# Building an antibody around a phenylalanine loop

A phenylalanine sits between a leucine and a glycine in a short loop of our target, a DUF1652 domain-containing protein from Pseudomonas. The binder, an antibody Fv, is modelled with both chains gathered around that ring. All structures and binding effects here are computed, and none has been measured.

Target sequence: MPDTPATPAQHCTIDYLQDTLFGANPLSCECQARITQHGECVTLRILSPWPETLAKAHTLTIKAEGRTYHGVLLEAQASGADELVLAVERQPQRPGAIDH

Starting antibody: VH: EVQLVQSGAEVKKPGESLKISCKGSGYTFTRHPLGWVRQMPGKGLEWMGIIHPRDSEIRYSPSFQGQVTISADKSITTAYLQWSSLKASDTAMYYCARRMLGLYHAVFDLWGQGTLVTVSS VL: DIVMTQTPLSSPVTLGQPASISCRSSQSLLDDYGINALSWLQQRPGQPPRLLIYEASTRFSGVPDRFSGSGAGTDFTLKISRVEAEDVGVYYCMQSFGETITFGGGTKVEIK

Structure prediction before any mutation:
Amino acid sequence: MPDTPATPAQHCTIDYLQDTLFGANPLSCECQARITQHGECVTLRILSPWPETLAKAHTLTIKAEGRTYHGVLLEAQASGADELVLAVERQPQRPGAIDH
Amino acid sequence: EVQLVQSGAEVKKPGESLKISCKGSGYTFTRHPLGWVRQMPGKGLEWMGIIHPRDSEIRYSPSFQGQVTISADKSITTAYLQWSSLKASDTAMYYCARRMLGLYHAVFDLWGQGTLVTVSS
Amino acid sequence: DIVMTQTPLSSPVTLGQPASISCRSSQSLLDDYGINALSWLQQRPGQPPRLLIYEASTRFSGVPDRFSGSGAGTDFTLKISRVEAEDVGVYYCMQSFGETITFGGGTKVEIK
């Protein structure tokens, strides 16, 4: 039976605000991820390695191959050590927000 | 309506245990840390500690470490403040407060109505 | 620990006249991004605290524009341009620099 081609992994730069007890901490990482979008929800399937703080992000700006996605992290779930899945609700990036 | 609703006033004796509650509604409970603040009669405000309901990460003020237990049950959107053995000096008003998201520093933008705890013989 | 000192302790004010409340911190509250970790709260008689100002000068949603905050670093001021009867209460500054939170001792605003 023919296999359906999977979405290829892309190099991503992710700028994100770590949500902490006492406030937002701005961080950045580079990772490999498969990106899919369904309506206003963007799903990132991130290949190992990733920083542990990424799953605690409040907002993210994801840059991949000339595209930019900005939004709020709805859910983060690790599938063992191999994959981190982030569900992101797209938001317009607003002037005057925490700049990073 | 976005609100924090606290449990009712308590009258207790020294040595008794107590658990008071703070229920969040109208917003995503697990995204906002909640702080607890004490106000002794006729006195100012004292921060007691803060919890993140997402993972129950907690930080206590040094003055309250070991004196109270902060917890949360995210399935019912409720945070708790608990004493194992009350003292007369625990007589106070207790507030819960929600931390605003997206800022570099803690800011409490939503406050519960308070729970008066009276501890006397 | 960061100590917050408020003055005056009590501020009796004639209706319609301004009030000014000072808050000083024992350490700078200014972070590396230019943000002061300073909030102002109002507590009306018999009510919980209410957020007025955060980041030293940003007015919270729904707060009347007669309330304004200013200052930076260690010295901060809350002003009420024209005091109304509903402004009676105790005002607190709150620092939240880093992983600590402390309050000023409060300033009681009352009508004389």
């Amino acid at each position: 039976m023919p296999d359906t081609p999977a979405t290829p992994a892309q190099h991503c730069t992710i700028d994100y605000l770590q949500d902490t007890l006492f406030g937002a901490n701005p961080l950045s990482c580079e990772c490999q991820a498969r990106i899919t979008q369904h309506g206003e929800c963007v799903t990132l399937r991130i290949l190992s390695p990733w920083p542990e703080t990424l799953a605690k992000a409040h907002t993210l700006t994801i840059k991949a191959e000339g595209r930019t996605y900005h939004g709020v992290l709805l859910e983060a779930q690790a599938s063992g050590a191999d994959e981190l899945v982030l569900a992101v609700e797209r938001q317009p990036q607003r002037p005057g927000a925490i700049d990073h | 309506e976005v609100q924090l609703v606290q449990s009712g006033a308590e009258v207790k004796k020294p040595g008794e245990s107590l658990k008071i509650s703070c229920k969040g509604s109208g917003y995503t409970f697990t995204r906002h840390p909640l702080g607890w603040v004490r106000q002794m009669p006729g006195k100012g405000l004292e921060w007691m500690g803060i919890i993140h309901p997402r993972d129950s990460e907690i930080r206590y003020s040094p003055s309250f470490q070991g004196q109270v237990t902060i917890s949360a049950d995210k399935s019912i959107t409720t945070a708790y403040l608990q004493w194992s053995s009350l003292k007369a000096s625990d007589t106070a008003m207790y507030y819960c407060a929600r931390r605003m998201l997206g800022l570099y520093h803690a800011v409490f933008d939503l406050w519960g109505q308070g729970t008066l705890v009276t501890v006397s013989s | 620990d960061i100590v917050m000192t408020q003055t005056p302790l009590s501020s009796p004010v004639t209706l319609g006249q301004p009030a000014s409340i000072s808050c000083r911190s024992s350490q700078s509250l200014l972070d590396d991004y230019g943000i002061n970790a300073l909030s102002w709260l109002q507590q009306r008689p018999g009510q919980p605290p209410r957020l007025l100002i955060y980041e030293a000068s940003t007015r919270f949603s729904g707060v009347p524009d007669r309330f304004s905050g200013s200052g930076a670093g260690t010295d901060f001021t809350l002003k009420i341009s024209r005091v109304e009867a509903e402004d009676v209460g105790v005002y607190y500054c709150m620092q939240s620099f880093g992983e600590t939170i402390t309050f000023g001792g409060g300033t009681k605003v009352e009508i004389k």

Antibody residues are marked heavy or light and numbered sequentially along each chain. The phenylalanine, target F22, meets heavy W47, I50, R59, R99 and A106, plus light E99 and I101. Nearby, target L21 rests against heavy P33, I50 and E57, while target D19 pairs with heavy R54 and R99. Each step mutates the current lead, the best design so far.

## 1. What do heavy R99N, light Y33L and light E99N do?

They are expected to hurt. Heavy R99 forms a salt bridge with target D19 and hydrogen bonds to the backbone of target T20 and L21, whereas the shorter, neutral asparagine only grazes the loop. Light L33 loses most of tyrosine's contact with target P26 and H100, though light N99 still meets target F22.

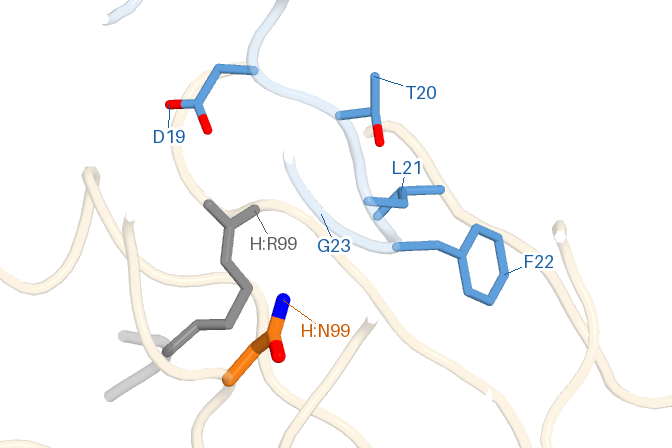
Heavy R99N beside target D19 to G23, with the old side chain gray, the new one orange and the target blue. Here and below, any dashes link polar atoms that lie close in one sampled model; the description keeps to bonds found in a majority of the models.

## 2. How do heavy P33W, I50F and R99Q fare?

The predicted loss is large, and none of the new residues can be placed reliably. Bigger rings may crowd target L21 and F22, while glutamine lacks the charge that pairs with target D19.

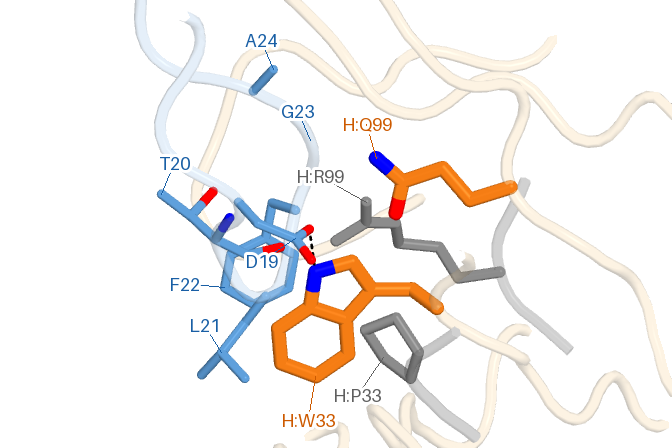
Heavy R99Q and P33W with target D19 to A24.

## 3. What about heavy E57R, heavy G102P and light I101M?

This set is predicted to diminish binding. In the current lead, heavy E57 lies against target L21, light I101 meets target F22, and heavy G102 skims the surface. The mutant's arrangement is too uncertain to explain the loss.

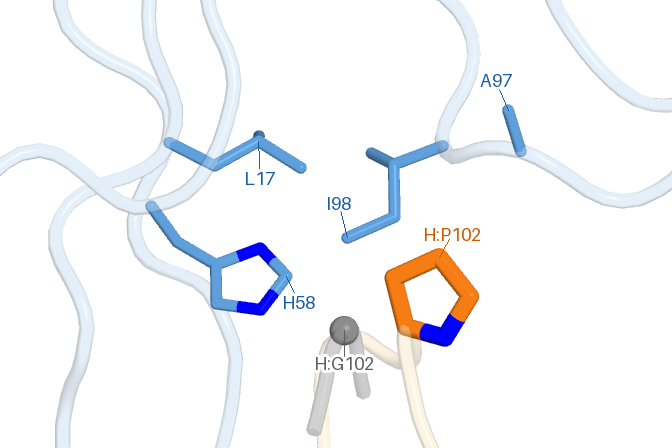
Heavy G102P with target L17, H58, A97 and I98.

## 4. What follows from heavy R59H, R99L and L101I?

A predicted loss follows, with no dependable structure. The original residues contact target F22, D19 and H58, respectively. Removing the charge at heavy 99 is again a suspect, though it is not tested alone.

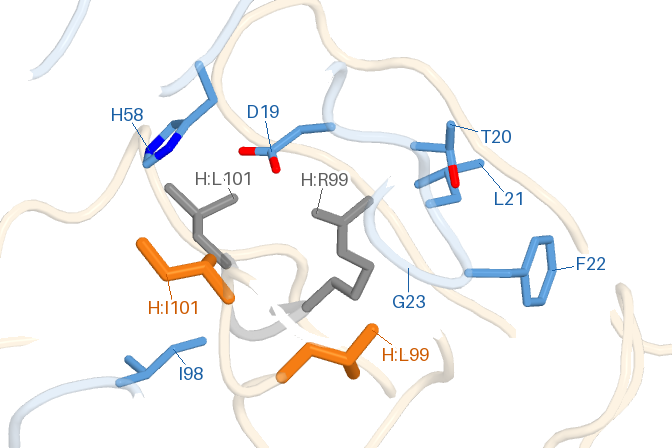
Heavy R99L and L101I with target D19 to G23 and H58.

## 5. How do heavy R31K, R59Y and Y104L compare?

Predicted binding is about the same. Heavy K31 remains peripheral, and heavy Y59 takes over arginine's contact with target F22. At heavy 104, leucine trades contacts with target I98 and H100 for A24 and P26, perhaps an even exchange. The mutations are not kept.

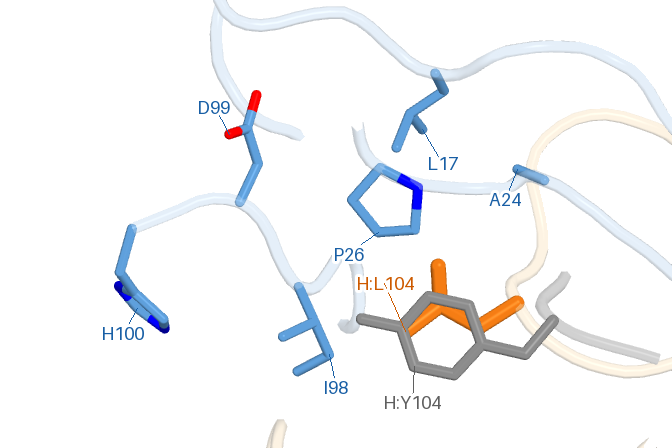
Heavy Y104L with target A24, P26, I98 and H100.

## 6. What comes of heavy P33I, heavy Y104M and light Y33K?

They are predicted to destabilize the complex. Heavy I33 still touches target L21, and heavy M104 finds target P26. However, both tyrosines' contacts with target H100 vanish, light K33 has no lasting partner, and heavy R99 slips off target F22.

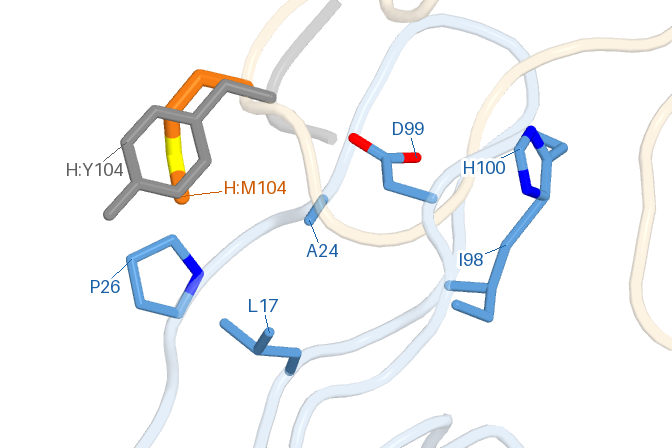
Heavy Y104M with target A24, P26, I98 and H100.

## 7. Where do heavy R31W and R59A take the design?

The prediction is essentially unchanged, so the starting design stays. Tryptophan settles on target V72 and L74, in a region arginine only brushed. Heavy A59 still reaches target F22, although heavy R99 no longer does. With step 5, this suggests heavy 59 tolerates quite different sizes.

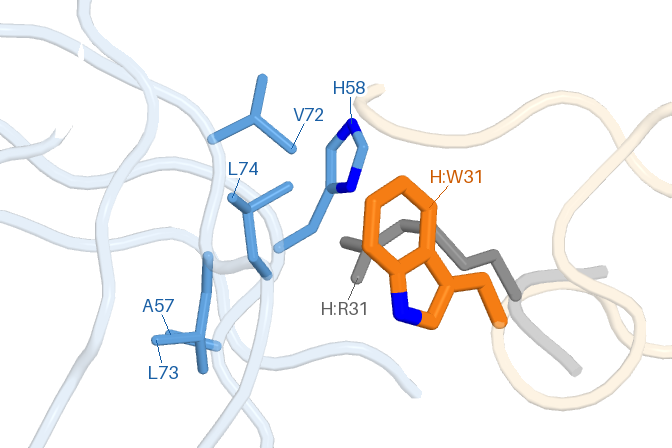
Heavy R31W with target H58 and V72 to L74.

## 8. What happens with heavy R54F, R99K and L103I?

They bring a predicted gain and are carried forward. Heavy F54 gives up arginine's salt bridge with target D19 to lie against target A55. Heavy K99 hydrogen bonds to the backbone of target T20 and G23, plausibly because its ammonium group suits the loop's carbonyls. Heavy I103 keeps the backbone bond to target A24.

Elsewhere, heavy T28 gains a bond to the target L74 backbone, and heavy H52 moves from target D19 to K56. No single mutation can take the credit.

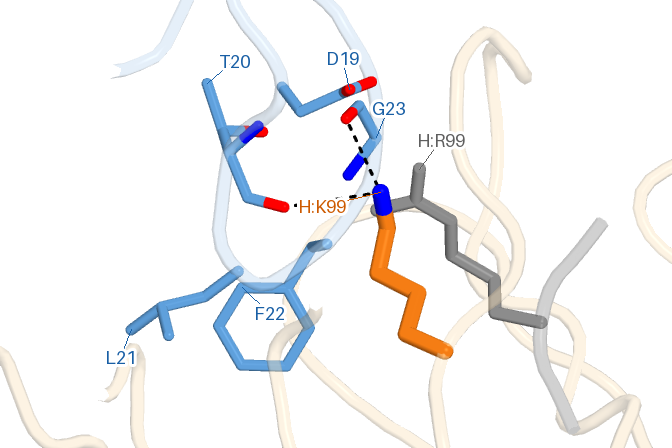
Heavy R99K with target D19 to G23.

## 9. What is the effect of heavy R31N and I58T?

The pair is expected to help, and joins the current lead. Heavy R31, by now bonded to target H58 and the L73 backbone, gives way to an asparagine that bonds to the target L74 backbone. Heavy 58 only brushes target L21 either way. These contacts do not clearly explain the gain.

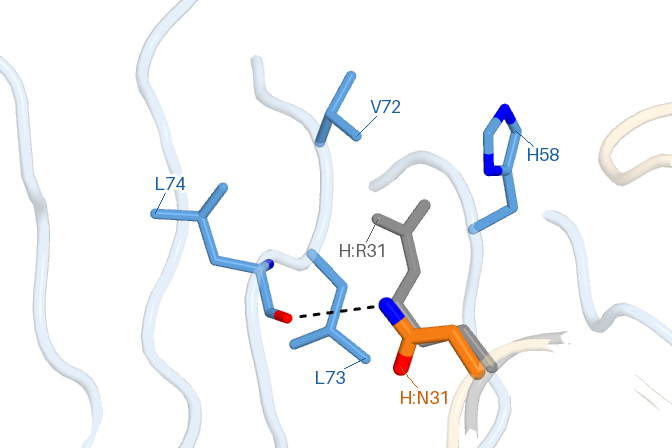
Heavy R31N with target H58 and V72 to L74.

## 10. How do heavy H52R and I103L play out?

They are predicted to diminish binding sharply. Heavy L103 keeps the backbone bond to target A24, but heavy 52 leaves target K56 for the D19 backbone. The antibody shifts, losing its hold on target L74 and A55. The long arginine seems the likelier cause, since leucine occupied heavy 103 at the start.

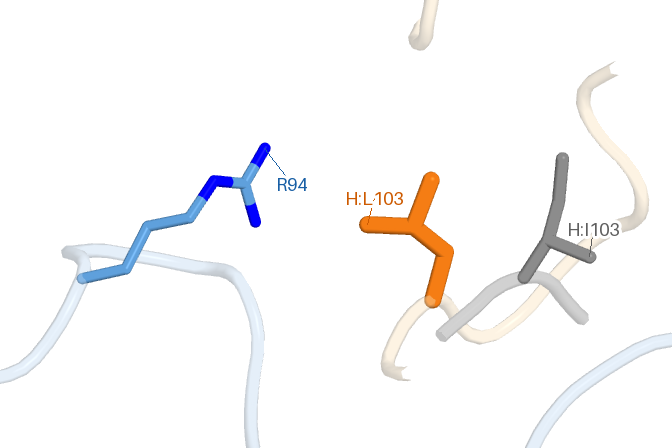
Heavy I103L with target R94.

## 11. What do heavy N31F and A106V change?

They produce a large predicted loss. Phenylalanine lies against target L73 and L74, but its ring cannot replace asparagine's hydrogen bond. Valine touches target F22 yet loses alanine's backbone bond to it. Nonpolar contact appears to be a poor substitute for these bonds.

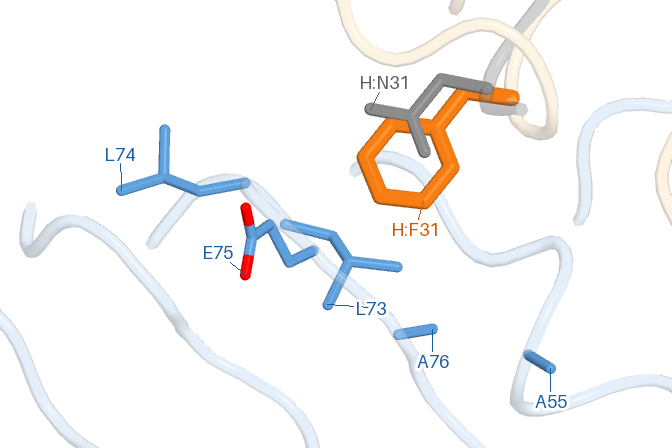
Heavy N31F with target A55 and L73 to A76.

## 12. What about heavy H52F, F54R and L101R?

These are expected to hurt badly. Heavy R101 gains a salt bridge with target D19 and a hydrogen bond to target H58. But heavy F52 leaves target K56, heavy R54 loses the ring's contacts with target A55 and A76, and the bonds to target L74 disappear. The new charge pair apparently cannot compensate.

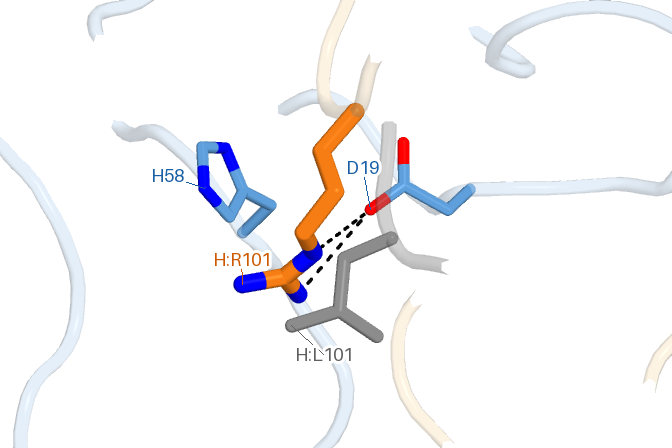
Heavy L101R with target D19 and H58.

## 13. How do heavy N31V, E57D and K99V fare?

The complex is predicted to be strongly destabilized, and its geometry is uncertain. Valine side chains cannot reproduce the hydrogen bonds to target L74, T20 and G23. The shorter aspartate might also strain the salt bridge that heavy E57 now makes with target K56.

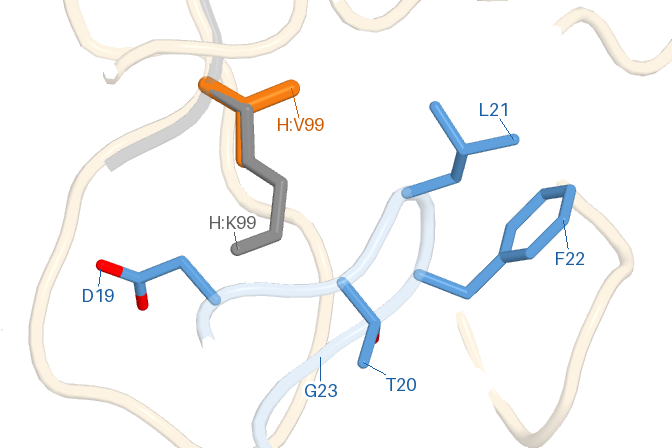
Heavy K99V, overlaid on the current lead's pose, with target D19 to G23.

## 14. What results from heavy A106K and light E99V?

A steep predicted loss results. Both original residues flank target F22, and neither replacement can be positioned with confidence. Lysine may be too large for a spot where the two backbones meet.

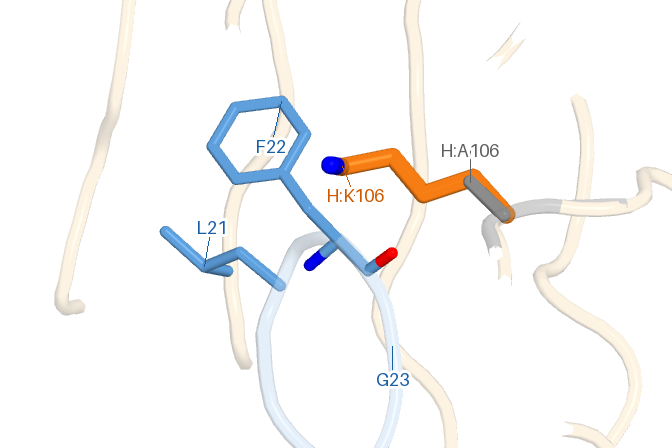
Heavy A106K, overlaid on the current lead's pose, with target L21 to G23.

## 15. What do light F60A, S96A and G98A do?

They are predicted to boost binding, and all are kept. Light 60 has no stable target contact before or after. Light A96 newly grazes target F22, and light A98 skims it as glycine did. The contacts leave the gain unexplained, though a change in loop shape is possible.

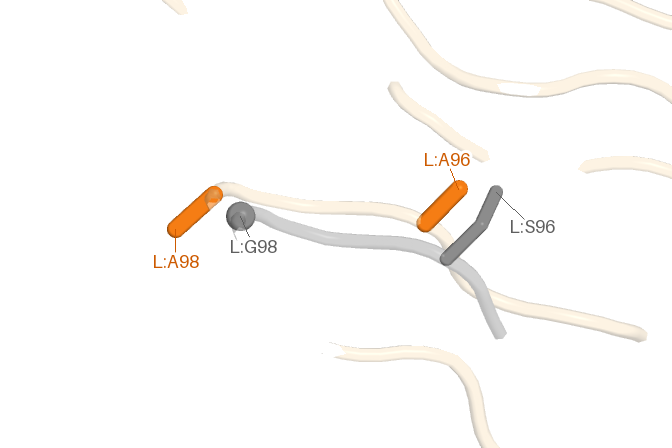
Light G98A and S96A, with no target residue near enough to draw.

## 16. How do heavy F54E, L101F and G102S compare?

They are expected to hurt considerably. Serine adds a hydrogen bond to target D19, while heavy F101 keeps only the target H58 contact. Glutamate abandons target A55 and A76, a nonpolar patch that probably suits a charge poorly. The antibody shifts and loses its bonds to target L74.

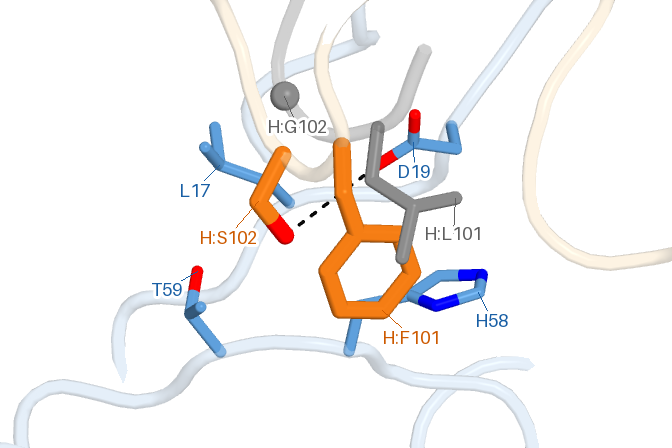
Heavy G102S and L101F with target L17, D19, H58 and T59.

## 17. What comes of heavy N31F, H52D and A106L?

The predicted loss is large. Heavy D52 forms a salt bridge with target K56, and heavy L106 preserves the backbone bond to target F22. Yet heavy F31 rests on target L73 with no bond to L74, heavy T28 loses its bond too, and heavy F54 leaves target A55 and A76. Disturbing this patch probably outweighs the new salt bridge.

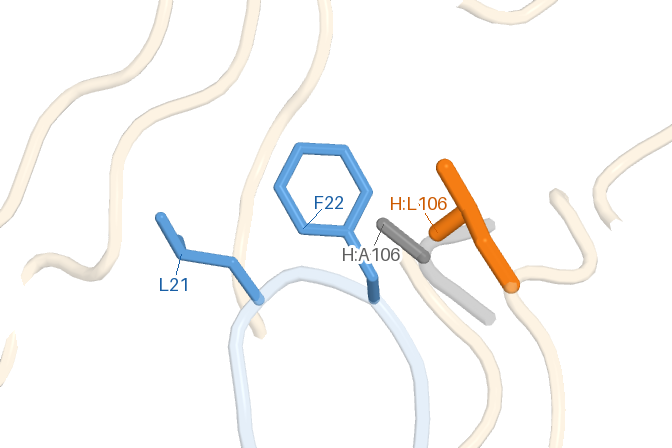
Heavy A106L with target L21 and F22.

## What does this target want from a binder?

The best design comes from step 15 and is predicted to bind far better than the start. It carries heavy R31N, R54F, I58T, R99K and L103I, plus light F60A, S96A and G98A.

Final antibody: VH: EVQLVQSGAEVKKPGESLKISCKGSGYTFTNHPLGWVRQMPGKGLEWMGIIHPFDSETRYSPSFQGQVTISADKSITTAYLQWSSLKASDTAMYYCARKMLGIYHAVFDLWGQGTLVTVSS VL: DIVMTQTPLSSPVTLGQPASISCRSSQSLLDDYGINALSWLQQRPGQPPRLLIYEASTRASGVPDRFSGSGAGTDFTLKISRVEAEDVGVYYCMQAFAETITFGGGTKVEIK

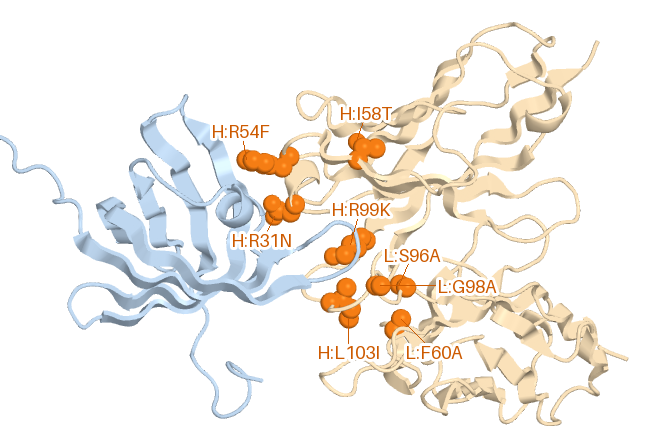
The final complex, with the target pale blue, the antibody pale orange and the mutated side chains as orange spheres.

The predictions favor enclosing target L21 and F22 with nonpolar side chains at heavy P33, W47, I50 and A106 and light I101. Backbone bonds from heavy G102, I103 and A106 secure target D19, A24 and F22. At heavy 99 they favor a positive charge: the final lysine bonds to the loop's backbone and pairs with target D19.

They also favor holding the neighboring patch. Small polar heavy T28 and N31 bond to the target L74 backbone, and aromatic heavy F54 covers target A55 and A76. Heavy H52 rests on target K56, which pairs with acidic heavy D55 and E57.

Mutations always come in groups here, so individual blame is an inference. Still, the predictions argue against neutral residues at heavy 99, charges at heavy 54, larger side chains at heavy 106 and replacing heavy H52. They also discourage trading the bonds to target L74 for a new contact elsewhere.